Interviewer: The target is an anti-sigma factor antagonist from Actinosynnema: MTTGAEDRTPPVDVETDSVDGVVVVKVDGEVDMAGHDLIAGAFGAAIARKSSGVVLDLRGVTFFGSMGVDTVIGAIKASERSGVALALATEQRVVLRALRMTDLEAKVAVFPTLFEAMASVAARR

The starting minibinder is: PPERLSEEELEFLEELFEEQERDFKEQRFGDDPAEARRALDFAARFARTIYLFLKRAGPEDLAEKVREIMRRSADPKEIFRELRKVIEEAKRRR

Folding the sequences together gives this model.
Amino acid sequence: MTTGAEDRTPPVDVETDSVDGVVVVKVDGEVDMAGHDLIAGAFGAAIARKSSGVVLDLRGVTFFGSMGVDTVIGAIKASERSGVALALATEQRVVLRALRMTDLEAKVAVFPTLFEAMASVAARR
Amino acid sequence: PPERLSEEELEFLEELFEEQERDFKEQRFGDDPAEARRALDFAARFARTIYLFLKRAGPEDLAEKVREIMRRSADPKEIFRELRKVIEEAKRRR
Repeated sequence: MTTGAEDRTPPVDVETDSVDGVVVVKVDGEVDMAGHDLIAGAFGAAIARKSSGVVLDLRGVTFFGSMGVDTVIGAIKASERSGVALALATEQRVVLRALRMTDLEAKVAVFPTLFEAMASVAARR
Repeated sequence: PPERLSEEELEFLEELFEEQERDFKEQRFGDDPAEARRALDFAARFARTIYLFLKRAGPEDLAEKVREIMRRSADPKEIFRELRKVIEEAKRRR
């Protein structure tokens, strides 16, 4: 048995909550393929119930690779198609670097705190 | 237009490739059709991320090589092998 796999980032955990019409999707750990699917589903549900905005709370993300990038691209497109506002909450360097390196930083609002992100999507309505 | 990656850009690319190659191996995708599809999807999404990165970073000839890999390959292992060649070329330009 190889030992490298067990030293990797913890499995992803995705929790969803709704506060005053804003859906908060909180992500902890690694945004891998399973995480991508969970987040995409949570965003779809938020759109279906006509939420005023969605915040992706990525403050607990410890790994953000190509699945993370793809997740954010999908969320941006879903936001544009639906009119549901989108913001990200994160201070994590791994997330910020990935967004910068793929030019997504210019295409989605990113805030260091959850409260700022929530205020942003609430104000846009 | 830039023909080379900066040190920071090359470091990001190398780290991303190593992490995704490791993740691919550790998934141990099975041989049945559903698992084969998931393996290809994993590799294709990774290739797309590399493409977006290179488009932003400037080496358009390398970005085109990745686009060609994405267009012609349906074999995840081939995709990783061909992407490695692109990364080695980017490294060699330094």

Designer: Every structure and binding effect we discuss is a computed prediction, not a measurement.

Interviewer: The first trial is E19R. The binder's Glu19 rests against the target's Phe63. What happens?

Designer: The variant is predicted to bind more tightly and becomes the baseline. Arg19, on the binder's first helix, keeps the Phe63 contact and adds a salt bridge to target Glu30. A positive charge probably suits this acidic neighbour better.

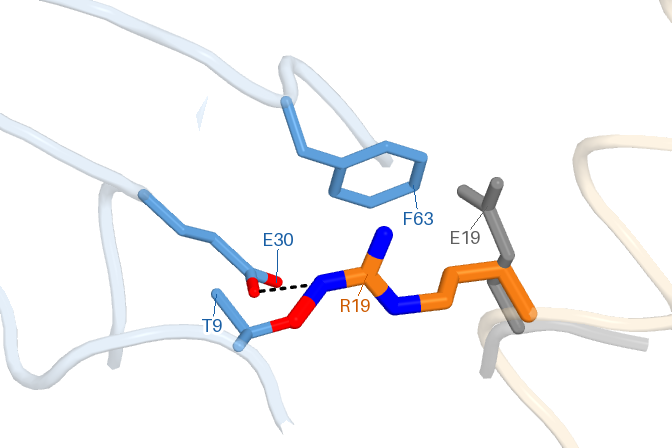
E19R beside target Glu30 and Phe63, with the old side chain gray, the new one orange and target residues blue. Here and below, any dashes link polar atoms that lie close in one sampled model; a bond that most other predictions lack is treated as absent in the text.

Interviewer: What about E8M? Binder Glu8 forms a salt bridge with target Arg100 and touches target Met101.

Designer: Predicted binding is weaker, so Glu8 stays. Methionine loses the salt bridge and only grazes Met101, apparently offering little in exchange.

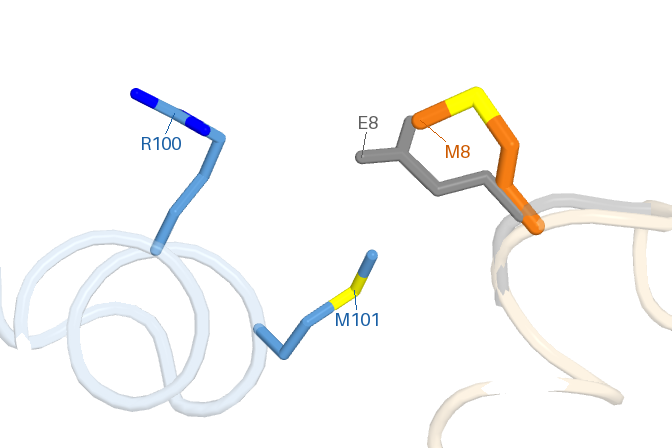
E8M with target Arg100 and Met101.

Interviewer: Q20R changes a binder glutamine that hydrogen-bonds to target Ser66. How does it fare?

Designer: It is predicted to bind far more tightly, and joins E19R in the baseline. Arg20 keeps the hydrogen bond and forms a salt bridge with target Asp70, the likely source of the gain. Packing shifts too: binder Leu16 and Gln27 now meet target Ser66 and Met33 respectively, while binder Arg45, Thr49 and Leu52 lose their respective contacts with target Met67, Ser66 and Thr102.

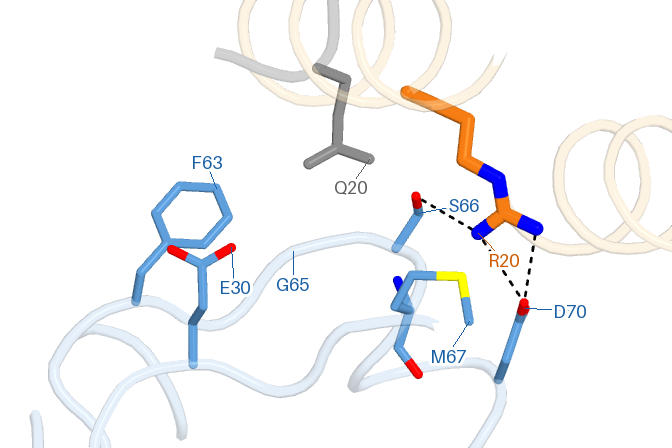
Q20R with target Ser66, Met67 and Asp70.

Interviewer: Binder Phe12 lies against the target's Arg97, Ala98 and Met101. What does F12Y do?

Designer: By the model, it makes binding far less likely, and Phe12 stays. No reliable bound arrangement emerges. Tyrosine adds only a hydroxyl, so this spot may lack the room or the hydrogen-bond partner for one.

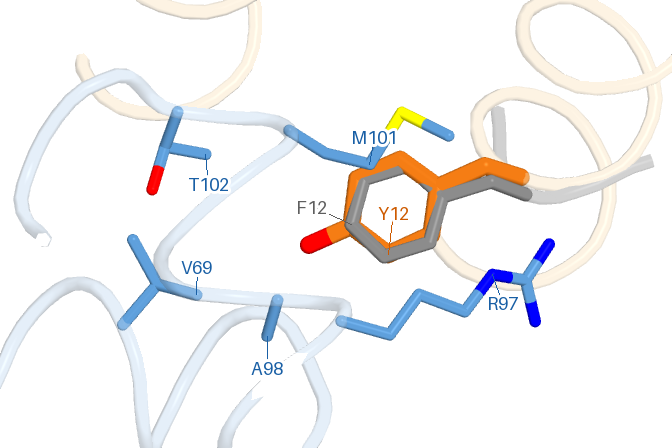
F12Y among target Arg97, Ala98 and Met101.

Interviewer: And E9Y, where the binder's glutamate touches target Met101?

Designer: That variant is far less likely to bind, by the model, and is dropped. It cannot be placed on the target with confidence. The ring might be too bulky, but there are no contacts to confirm that.

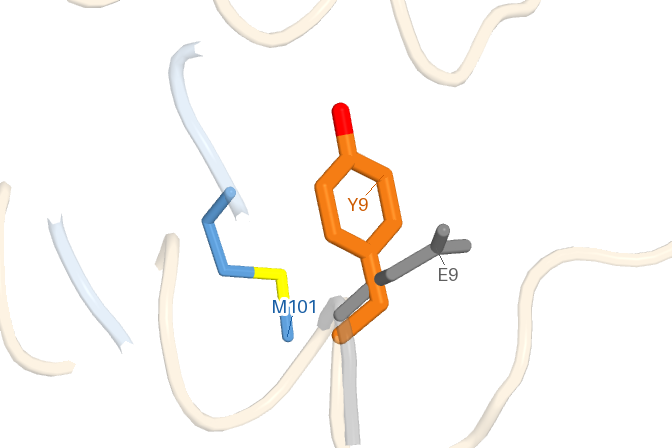
E9Y laid onto the baseline's pose, near target Met101.

Interviewer: E9D shortens that same glutamate beside target Met101 and keeps its charge. What is the result?

Designer: The model again finds binding far less likely, with no dependable pose, so Glu9 remains. Negative charge alone seems insufficient. Aspartate has less reach and is less favorable in a helix, and either could matter.

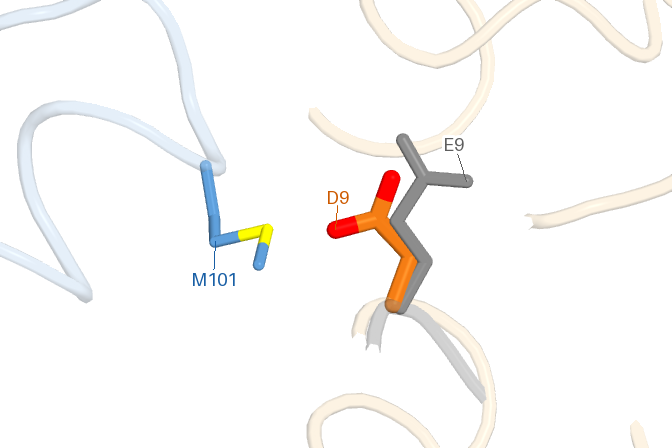
E9D laid onto the baseline's pose, near target Met101.

Interviewer: Binder Gln27 leans on target Met33. How does Q27V turn out?

Designer: Binding becomes much less likely in the model, and Gln27 is kept. The complex is too uncertain to read. Valine might seem a natural partner for methionine, but it may be too short here, or its branching may disturb the first helix.

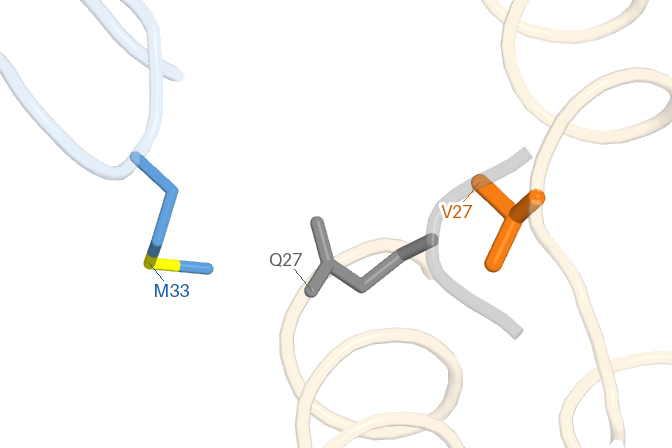
Q27V with target Met33.

Interviewer: On the binder's second helix, Phe46 sits against target Ser66. What follows from F46L?

Designer: It is predicted to bind far more weakly, so Phe46 stays. Leucine hardly reaches Ser66. Binder Thr49 picks up a contact there, but binder Gln27 loses target Met33 and binder Arg48 loses target Ile73. The ring probably fills space that helps seat both helices.

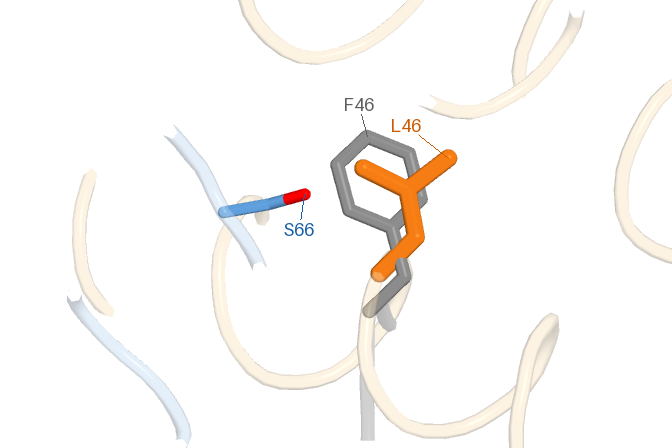
F46L with target Ser66.

Interviewer: R20M replaces the binder arginine that bonds with target Ser66 and Asp70. What does the model say?

Designer: Predicted binding is much weaker, and Arg20 is retained. Methionine makes neither the hydrogen bond nor the salt bridge and just brushes Ser66. Binder Thr49 again gains target Ser66, while binder Gln27 loses target Met33. Together with Q20R, this suggests that arginine's charged tip matters more than length alone.

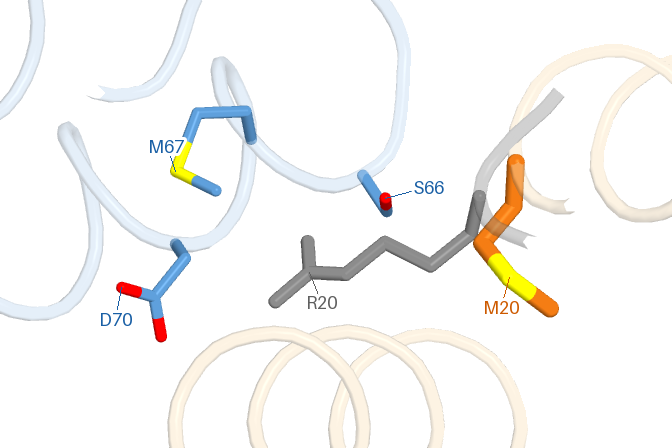
R20M with target Ser66, Met67 and Asp70.

Interviewer: Binder Phe53, on the second helix, contacts target Met101. What about F53I?

Designer: This variant is predicted to bind far more tightly, so the baseline now carries E19R, Q20R and F53I. Ile53 touches both Met101 and Thr102 of the target, and binder Leu52 regains Thr102, though binder Arg56 loses target Asp103. The smaller hydrophobic side chain may let the helix settle more snugly.

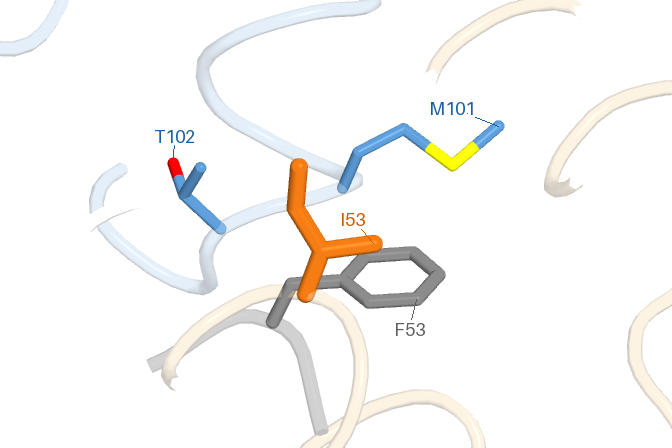
F53I with target Met101 and Thr102.

Interviewer: E9L puts leucine in place of binder Glu9, which still touches target Met101. How does it compare?

Designer: By the model it is far less likely to bind, leaving the baseline unchanged. There is no trustworthy pose to explain why. Leucine favors helices, so helix stability alone is unlikely to account for this position's behavior.

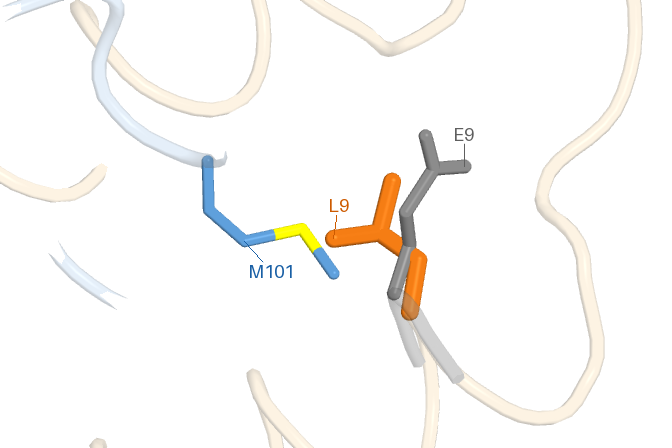
E9L laid onto the baseline's pose, near target Met101.

Interviewer: E8Q removes the charge from binder Glu8, the partner of target Arg100 and Met101. What happens?

Designer: Predicted binding is about the same, and the mutation is not carried forward. Gln8 loses the salt bridge and scarcely meets Met101, while binder Leu16 loses target Ser66. The bridge therefore looks dispensable in this baseline. Methionine's poorer showing could reflect its lower polarity or the earlier baseline; the contacts don't settle it.

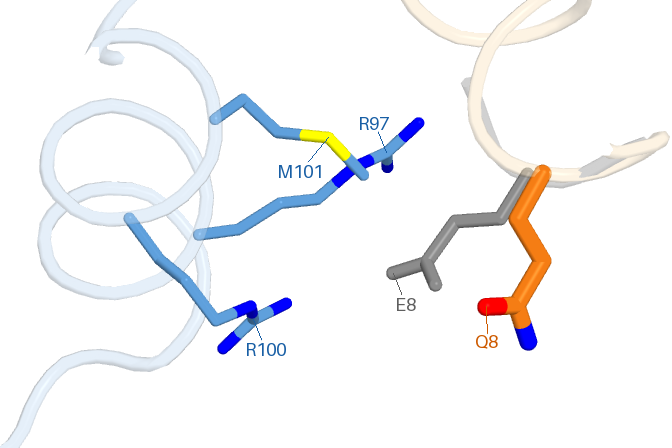
E8Q with target Arg97, Arg100 and Met101.

Interviewer: Binder Thr49 rests on target Val69. What does T49E do?

Designer: The model makes binding far less likely and finds no convincing pose, so Thr49 stays. Glutamate would bring a longer, charged side chain near the target's nonpolar Val69 and acidic Asp70, plausibly a poor match.

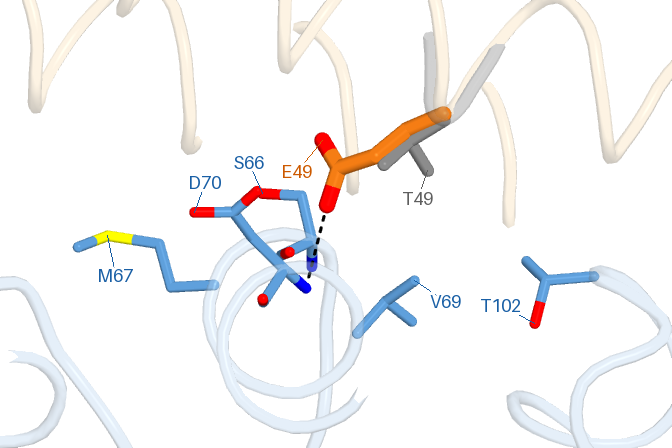
T49E with target Ser66, Val69 and Asp70.

Interviewer: And T49Q, with a neutral glutamine replacing that threonine against target Val69?

Designer: It too is far less likely to bind, by the model, and is set aside. Its placement is also unresolved. Charge repulsion cannot explain both mutations, so their shared length, or the loss of threonine's compact branched shape, is the likelier cause.

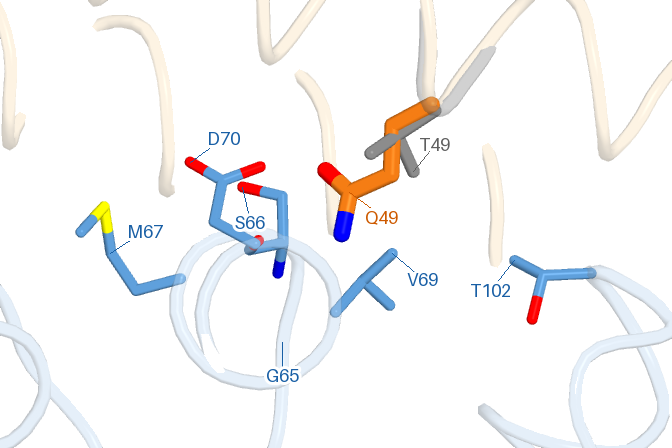
T49Q laid onto the baseline's pose, near target Ser66, Val69 and Asp70.

Interviewer: E9V gives the binder a valine where Glu9 meets target Met101. What is the outcome?

Designer: Predicted binding is essentially unchanged, and the baseline keeps Glu9. Valine preserves the Met101 contact, and binder Arg56 regains target Asp103. The contacts don't explain why valine is tolerated when leucine, aspartate and tyrosine are not.

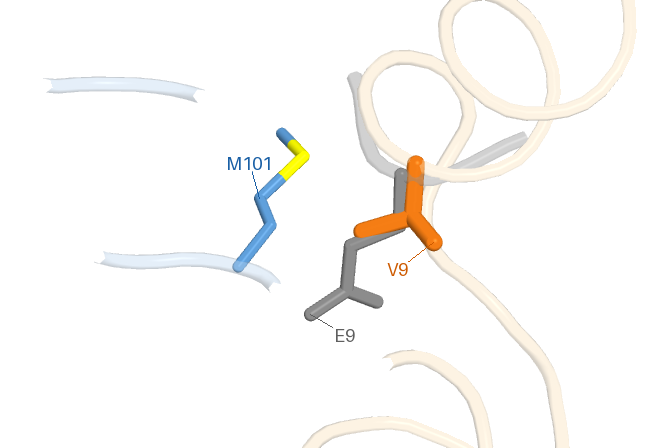
E9V with target Met101.

Interviewer: Binder Ile53 lies against target Met101 and Thr102. How does I53K fare?

Designer: Binding is far less likely, by the model, so Ile53 stays. No well-defined complex is predicted. Lysine would probably bury a charge in a largely nonpolar contact.

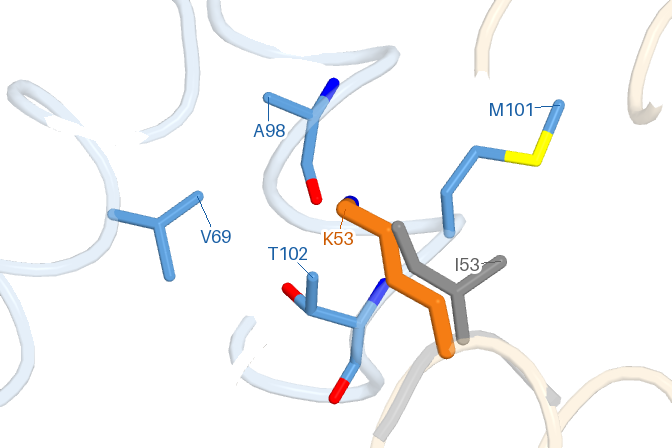
I53K laid onto the baseline's pose, near target Val69, Ala98, Met101 and Thr102.

Interviewer: Which design is best overall?

Designer: The one carrying E19R, Q20R and F53I. It is predicted to bind far more tightly than the start, with a confidently modelled interface. Its sequence is: PPERLSEEELEFLEELFERRERDFKEQRFGDDPAEARRALDFAARFARTIYLILKRAGPEDLAEKVREIMRRSADPKEIFRELRKVIEEAKRRR

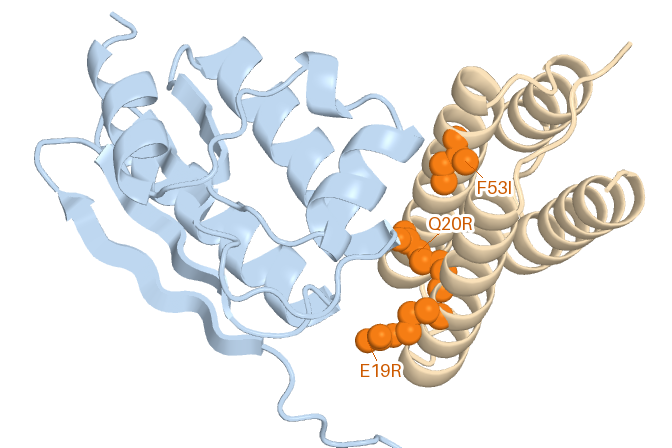
The whole final complex, with the target pale blue, the binder pale orange and the side chains changed by E19R, Q20R and F53I as orange spheres.

Interviewer: What does this target want from a binder?

Designer: The predictions favor positive charge facing the target's Glu30 and Asp70. Binder Arg19 pairs with Glu30, while binder Arg20 pairs with Asp70 and hydrogen-bonds to target Ser66. Binder Arg45 and Arg48 also bridge to Asp70, though no trial tests them.

They also favor closely fitted packing. That means phenylalanine at binder position 12 against target Arg97, Ala98 and Met101, another at 46 over target Ser66, a compact threonine at 49 on target Val69, and isoleucine at 53 against target Met101 and Thr102. At binder position 27, glutamine is preferred to valine beside target Met33. Binder position 8 accepts glutamate or glutamine, and position 9 glutamate or valine.

On the binder, the predictions argue against methionine at 8 or 20, a hydroxyl on the ring at 12, leucine at 46, long polar side chains at 49, lysine at 53, and tyrosine, aspartate or leucine at 9.